The target was eukaryotic heat shock protein 70.

Target sequence: MATEKAPAIGIDLGTANSCVGVFRNGEVEIIANDQGNRTTPNYVGFTDTKILIGESAKNQVAMNPNNTIFDVKRLIGRRFTDDNVQSDMKHWPFTVINQGGKPMLQVDYMGEKRTMAPGEISSMVLTKLKESAESHIGQKINNAVITVPAYFNDAQRQATKDAGMTAGLNILGIINDPTAAALRGT

Starting nanobody (VHH) binder, numbered sequentially like the target: EVQLVESGGGVVQPGGSLRLSCAASGFTSIFSQMYWYRQAAGIERELIARISILGSAFYVDSVKGRFTISRDNSENTMYLQMNSLRAEDTGLYYCAKGQYDEGTYRYVIIWGQGTLVTVSS

In silico complex, binder last:
Amino acid sequence: MATEKAPAIGIDLGTANSCVGVFRNGEVEIIANDQGNRTTPNYVGFTDTKILIGESAKNQVAMNPNNTIFDVKRLIGRRFTDDNVQSDMKHWPFTVINQGGKPMLQVDYMGEKRTMAPGEISSMVLTKLKESAESHIGQKINNAVITVPAYFNDAQRQATKDAGMTAGLNILGIINDPTAAALRGT
Amino acid sequence: EVQLVESGGGVVQPGGSLRLSCAASGFTSIFSQMYWYRQAAGIERELIARISILGSAFYVDSVKGRFTISRDNSENTMYLQMNSLRAEDTGLYYCAKGQYDEGTYRYVIIWGQGTLVTVSS
Repeated sequence: MATEKAPAIGIDLGTANSCVGVFRNGEVEIIANDQGNRTTPNYVGFTDTKILIGESAKNQVAMNPNNTIFDVKRLIGRRFTDDNVQSDMKHWPFTVINQGGKPMLQVDYMGEKRTMAPGEISSMVLTKLKESAESHIGQKINNAVITVPAYFNDAQRQATKDAGMTAGLNILGIINDPTAAALRGT
Repeated sequence: EVQLVESGGGVVQPGGSLRLSCAASGFTSIFSQMYWYRQAAGIERELIARISILGSAFYVDSVKGRFTISRDNSENTMYLQMNSLRAEDTGLYYCAKGQYDEGTYRYVIIWGQGTLVTVSS
């Protein structure tokens, strides 16, 4: 018998775009998404009927500005009263509310107002990246490493790890940019 | 209050079918992954299926091909269609779902109370 172990993936969860790669046979392969692109916009759109993730979300932002979420890397792991959060809120078309001292996103989805954490938005993008990798490899993916900025503090790193776990990934590590290529070398 | 309520358990003969439901209420995080676990007498609770916010499903080998997990995001409800039931499928079936804990701002797993499935002739 042999149950072949699925390869681990590396996810670069950027501010505007993300990408996913797989380490196989001593090499890292960056995986194109279902649109043929090697990066996926960090956009999630909520409509009366569905959730749009990535390029499809970004493509409709002009027609759905209040319910298309982006820039969540600027919110994850932060307090609502953080000066950067308050400043950024002036520029976003979507609603950020104070819930228990934490910035929460509020959208209209299927005719109802819904509230979610920034990590939940990140989890949706991570799910799409995981599923892109699974489609490419033909196997279910369990293990992942996620890259974050070196300046992320422990709360931001934990929130990112939690987002990965919510997406159904076993997070082997939270790694600093530019160490995403570490999946390649060694 | 955050709650998961399972229903649809019962007594069925081998080869029969049951459909379990899990209704989530009070969740502020409606998009997290959802899970079905089962617990046979005297053993630890085991994962049997999970489903992502996009509808992608995973099954353990013992149920693959016989069980189908699905979710209705508009109703915040998950289902488990169980076909070709066997005696070894007898147990207490739990649903589970992720939620932000407002006090700690962390994802936690919330468990239901369970619904009993008995497969016997």

All structures and effects described here were predicted by models, and none was checked by experiment.

## Step 1: CDR1 and CDR2

The binder's phenylalanine 31 was changed to glutamate and serine 32 to phenylalanine in CDR1, along with leucine 54 to asparagine in CDR2. Their original contacts were unknown, because the starting design could not be placed reliably on the target. Predicted affinity fell, and the start remained the parent sequence. The variant's placement was also uncertain, so contacts offered no explanation.

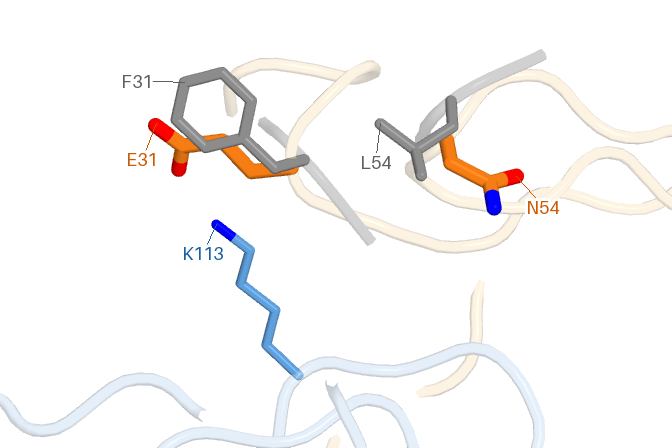
Phenylalanine 31 to glutamate and leucine 54 to asparagine, with the old binder laid onto the new pose, old side chains gray, new ones orange and target Lys113 blue. In every panel, a dashed line is a polar contact in that particular model; the discussion ignores those that don't recur across predictions.

## Step 2: Position 58

In CDR2, phenylalanine 58, whose partners were unresolved, went to aspartate. The calculation was essentially indifferent, and the edit was not kept. The binder did take a defined position, with Asp58 against target Lys140, a reasonable neighbor for an acidic side chain.

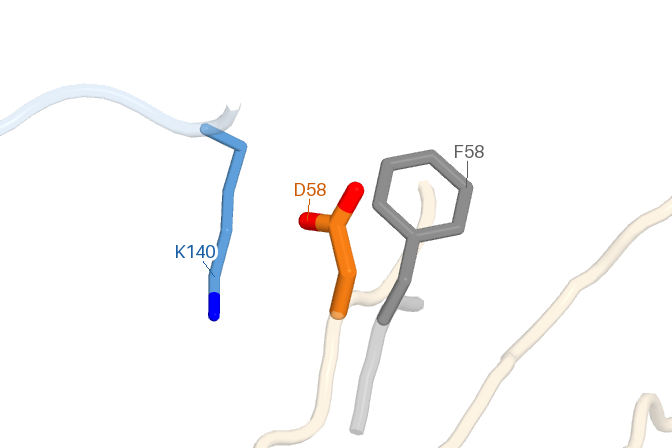
Phenylalanine 58 to aspartate, with target Lys140.

## Step 3: Acidic residues in CDR3

Tyrosine 100 was changed to aspartate and threonine 104 to glutamate, neither having known contacts. The pair underperformed the parent sequence in silico and was dropped. No dependable binding mode emerged to show where the added charges lay.

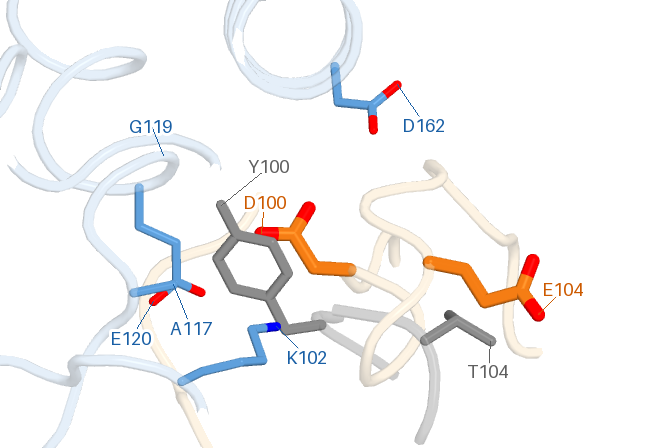
Tyrosine 100 to aspartate and threonine 104 to glutamate, with target Lys102, Glu120 and Asp162.

## Step 4: Position 98

Glycine 98 to serine added a small hydroxyl side chain at a CDR3 position with no established partner. The predicted effect was probably negative, and the parent sequence stayed. The complex remained too uncertain to suggest a cause.

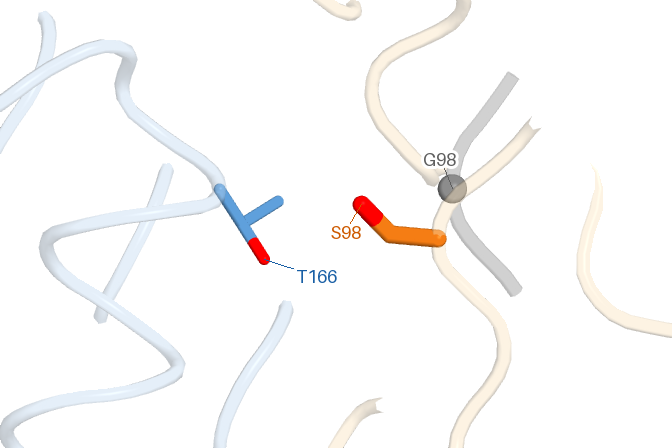
Glycine 98 to serine, with target Thr166.

## Step 5: Position 54

Leucine 54 in CDR2, its surroundings unresolved, was changed to tyrosine. The calculation disfavored the edit, and it was set aside. The larger ring may have fitted less well than leucine, but no trustworthy structure supported that inference.

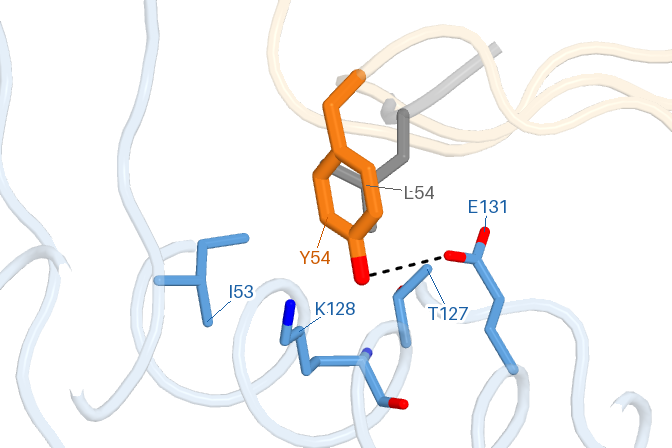
Leucine 54 to tyrosine, with target Ile53, Thr127, Lys128 and Glu131.

## Step 6: Two aromatic positions

This step combined phenylalanine 31 to tyrosine in CDR1 with tyrosine 105 to glutamate in CDR3. Neither original ring had assignable contacts. The edits were predicted to destabilize the complex and were discarded. With the binder still unplaced, the reason stayed open.

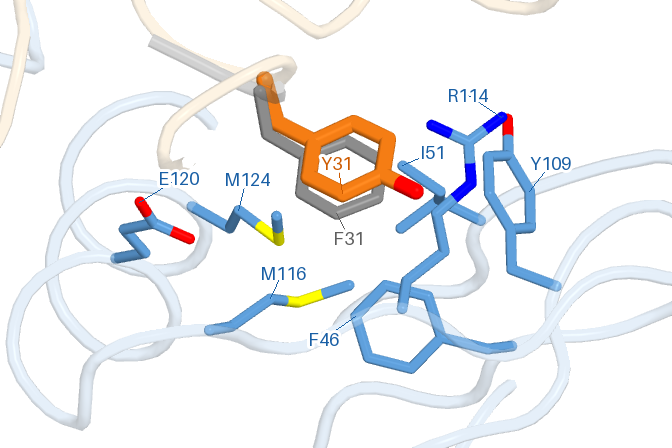
Phenylalanine 31 to tyrosine, with target Phe46, Ile51, Tyr109 and Met116.

## Step 7: Positions 35, 50 and 56

Tyrosine 35 went to phenylalanine in CDR1, while arginine 50 went to lysine and serine 56 to isoleucine in CDR2, all from unknown surroundings. Predicted affinity fell, leaving the parent sequence unchanged. Each edit reduced hydrogen-bonding capacity, though no reliable geometry tied that to the result.

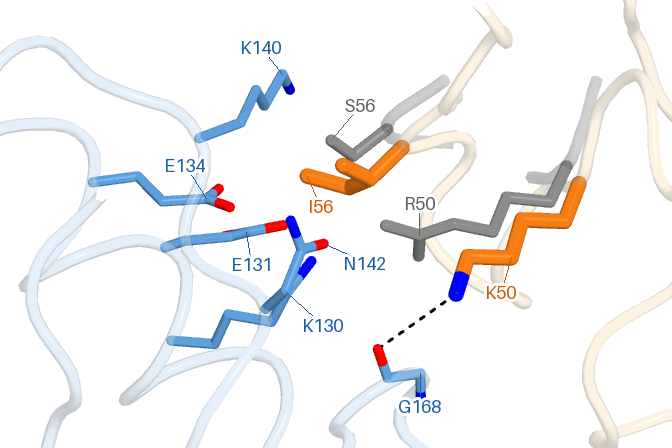
Arginine 50 to lysine and serine 56 to isoleucine, with target Lys130, Glu131, Lys140 and Asn142.

## Step 8: Positions 33, 98 and 100

Glutamine 33 to valine in CDR1 was combined with glycine 98 to serine and tyrosine 100 to isoleucine in CDR3. Again the old contacts were unknown. Predicted affinity rose sharply, and the variant became the parent sequence.

The binder now had a well-defined position. Val33 rested on target Ala167, Ser98 hydrogen-bonded to the backbone of target Thr166, and Ile100 lay against target Ala117, Glu120 and Asp162. Compact branched side chains may have let the loops settle onto these helices. Serine 98 alone had probably been unfavorable, so the gain seemed to need one or both of the other edits.

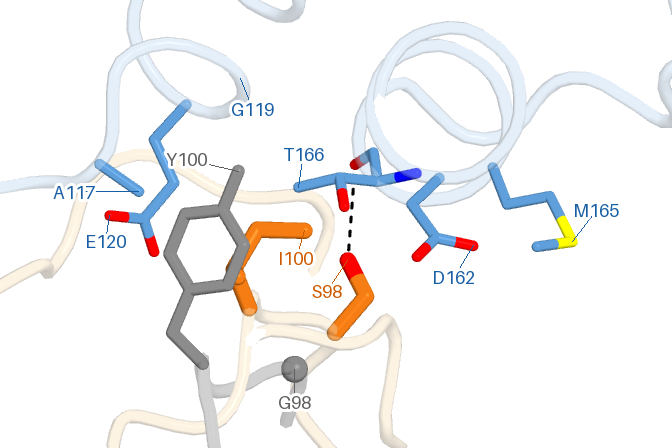
Tyrosine 100 to isoleucine and glycine 98 to serine, with target Ala117, Glu120, Asp162 and Thr166.

## Step 9: Position 32

Serine 32 in CDR1, which only grazed target Thr166, was changed to leucine. This was predicted to stabilize the complex and was carried forward.

Leu32 reached target Glu120, Met124 and Thr166, plausibly filling space between helices that serine had left empty. The loop also rearranged: binder Ile30 gained contact with target Phe46, Arg114 and Met116, while binder Phe31 left target Ile51, Tyr109 and Met116.

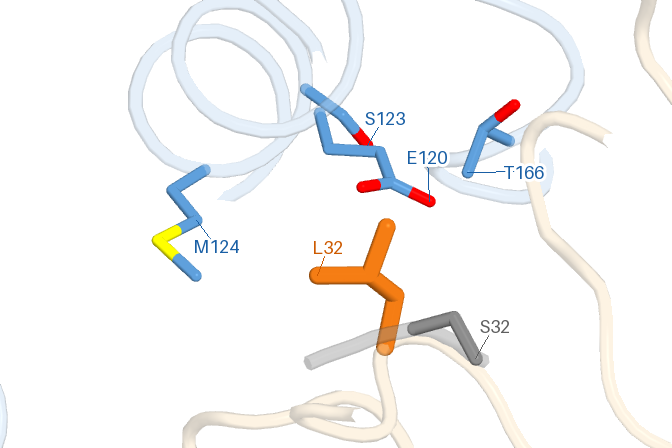
Serine 32 to leucine, with target Glu120, Ser123, Met124 and Thr166.

## Step 10: Across the three loops

The edits were tyrosine 35 to histidine, serine 52 to glycine and arginine 106 to glutamine. Tyr35 had brushed target Met165 and Gly168, and Ser52 had hydrogen-bonded to target Glu131. Arg106 had lain along target Gln158 and Asp162, forming a salt bridge with the latter.

The calculation strongly disfavored the variant, and it was dropped. The binder no longer had a credible placement. Removing the partners of two target carboxylates was a likely cause, although no edit was isolated.

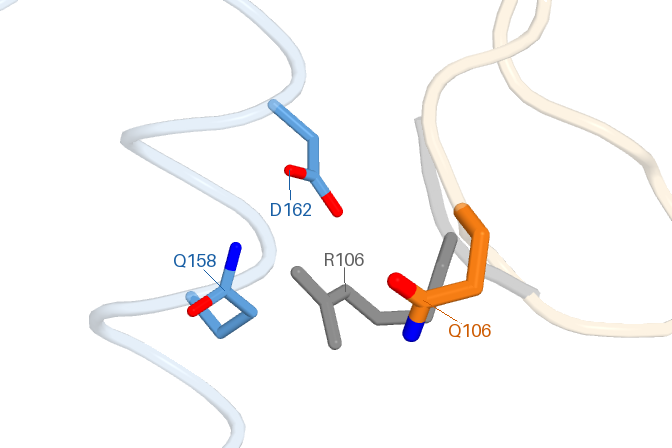
Arginine 106 to glutamine, with target Gln158 and Asp162.

## Step 11: Positions 58 and 99

The binder's phenylalanine 58 went to aspartate in CDR2 and its glutamine 99 to glycine in CDR3. Phe58 had leaned on target Lys140, while the glutamine had made only glancing contact with target Glu120 and Thr166. The pair outperformed the parent sequence in silico, and both edits were kept.

Both positions retained their partners. Elsewhere, binder Leu32 added target Ser123, binder Arg50 gained a hydrogen bond to the backbone of target Gly168, and binder Tyr105 lost target Ala117. Aspartate may have complemented the lysine's charge, and glycine may have relaxed CDR3. Aspartate alone had been neutral in the starting background, so the credit could not be assigned.

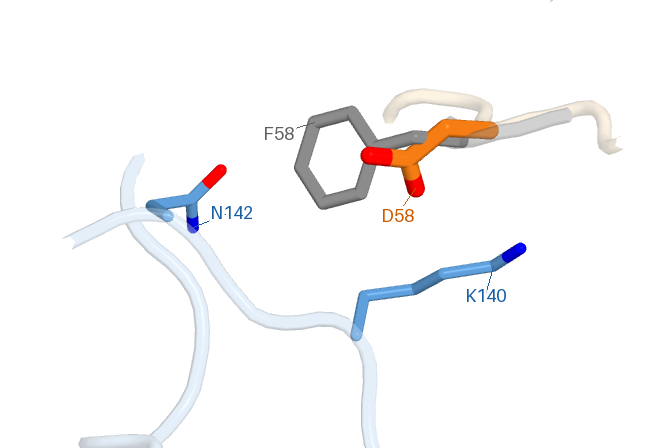
Phenylalanine 58 to aspartate, with target Lys140 and Asn142.

## Step 12: Position 30

Isoleucine 30 in CDR1, nestled among target Phe46, Ile51, Tyr109 and Met116, was changed to tyrosine. The predicted effect was negative, so isoleucine stayed.

Tyr30 touched target Tyr109, Arg114 and Met116 but gave up Phe46 and Ile51, and binder Ile53 separated from target Met124. The longer, polar-tipped ring probably fitted this hydrophobic patch less well.

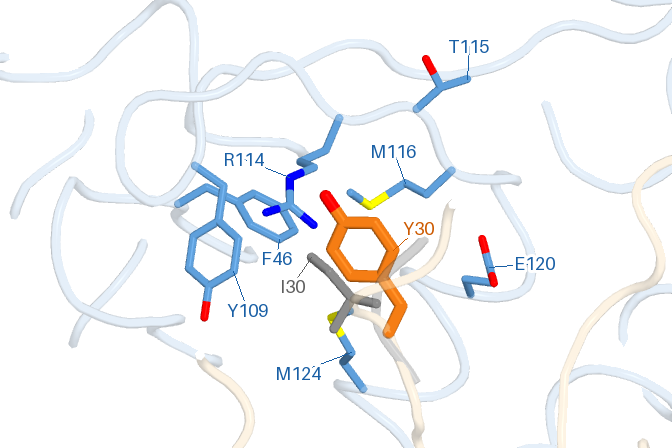
Isoleucine 30 to tyrosine, with target Phe46, Tyr109, Arg114 and Met116.

## Step 13: Positions 56, 100 and 107

Serine 56 went to tyrosine in CDR2, with isoleucine 100 to leucine and tyrosine 107 to isoleucine in CDR3. Ser56 had touched target Glu131 and hydrogen-bonded to Lys140. Ile100 had contacted target Ala117, Glu120 and Asp162, and Tyr107 had covered target Asp162, Met165 and Thr166. Their backbones had hydrogen-bonded to Glu120 and Asp162, respectively.

Predicted affinity fell steeply, and the parent sequence was retained. Those hydrogen bonds vanished, Leu100 lost target Asp162, and Ile107 lost target Met165. Contacts also shifted in CDR1 and at binder Arg50. The combined loss of polar anchors and close fit likely outweighed anything gained.

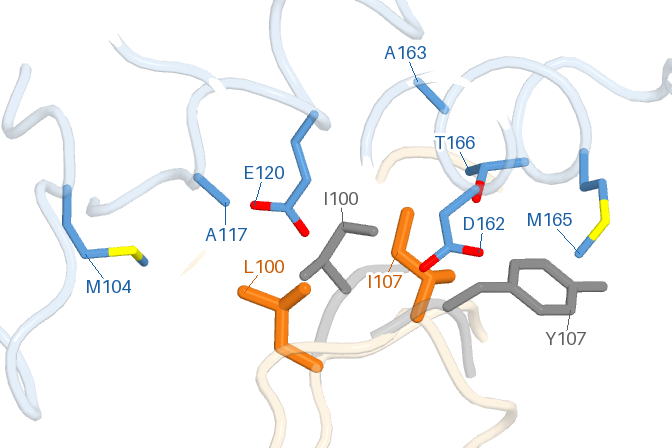
Isoleucine 100 to leucine and tyrosine 107 to isoleucine, with target Ala117, Glu120, Asp162, Met165 and Thr166.

## Step 14: Position 100

Isoleucine 100, set against target Ala117, Glu120 and Asp162, was changed to asparagine. Predicted affinity held about level, and isoleucine was kept. Asn100 touched only target Glu120, without the backbone hydrogen bond. The contacts did not explain why this loss was tolerated.

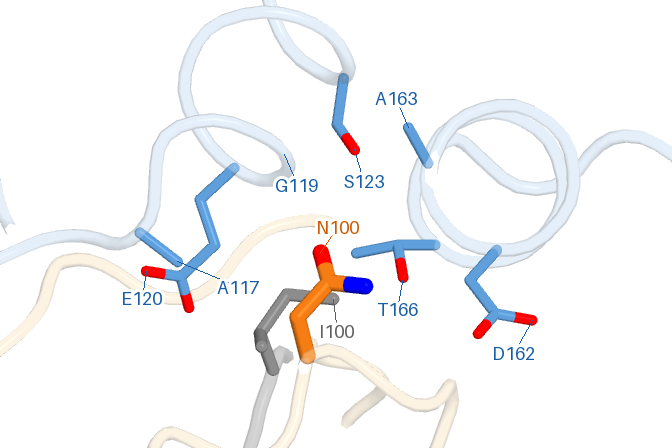
Isoleucine 100 to asparagine, with target Ala117, Glu120 and Asp162.

## Step 15: Positions 53, 105 and 106

The binder's isoleucine 53 went to leucine in CDR2, with tyrosine 105 to tryptophan and arginine 106 to asparagine in CDR3. The isoleucine had contacted target Ile51 and Met124. Tyr105 had rested on target Lys102 and Met104 and hydrogen-bonded to the backbone of target Gln99, while Arg106 had engaged target Gln158 and Asp162.

The variant underperformed in silico and was not adopted. Leu53 and Trp105 preserved their packing, but the tyrosine's hydrogen bond was gone, as was the one from binder Ile100 to target Glu120. Asn106 scarcely reached target Asp162 and could form no salt bridge. These polar losses together offered the likeliest explanation.

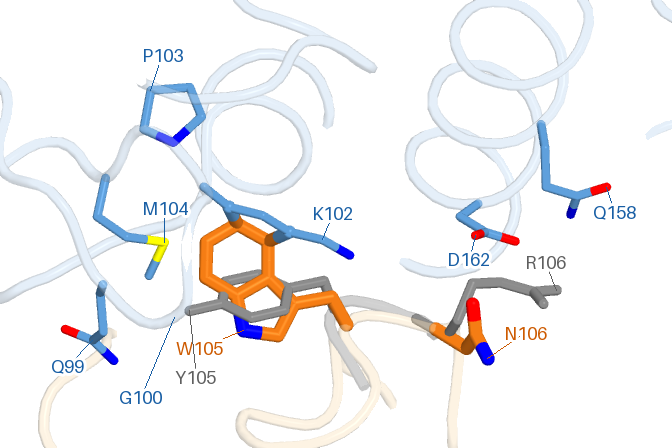
Tyrosine 105 to tryptophan and arginine 106 to asparagine, with target Gln99, Lys102, Met104, Gln158 and Asp162.

## What the predictions favored

The best design was the step 11 variant: EVQLVESGGGVVQPGGSLRLSCAASGFTSIFLVMYWYRQAAGIERELIARISILGSADYVDSVKGRFTISRDNSENTMYLQMNSLRAEDTGLYYCAKSGIDEGTYRYVIIWGQGTLVTVSS

It differed from the start by Leu32, Val33, Asp58, Ser98, Gly99 and Ile100, and far outperformed it in silico.

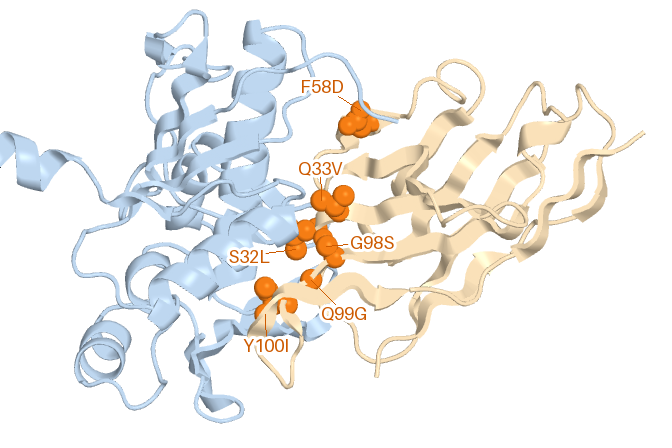
The final complex, with the target pale blue, the binder pale orange and side chains that differ from the start as orange spheres.

The predictions favored branched aliphatic side chains on the target's hydrophobic surfaces. Binder Ile30 occupied the patch around target Phe46 and Ile51, Leu32 spanned target Met124 and Thr166, and Val33 met target Ala167. Binder Ile53 and Leu54 extended this packing along the helix bearing target Met124 and Thr127. Single edits supported the choices at positions 30 and 32 most directly.

Around that core, the favored designs supplied matched polar partners: Ser52 for target Glu131, Ser56 and Asp58 for target Lys140, Arg50 for target Asn142 and Gly168, and Ser98 for target Thr166. In CDR3, Arg106 paired with target Asp162, flanked by Tyr105 and Tyr107, which both packed and hydrogen-bonded. Position 100 accepted isoleucine or asparagine.

The calculations disfavored tyrosine at binder positions 30 and 54, an acidic pair at 100 and 104, and, most strongly, combinations that stripped polar bonds from target Glu131 or Lys140 together with Asp162.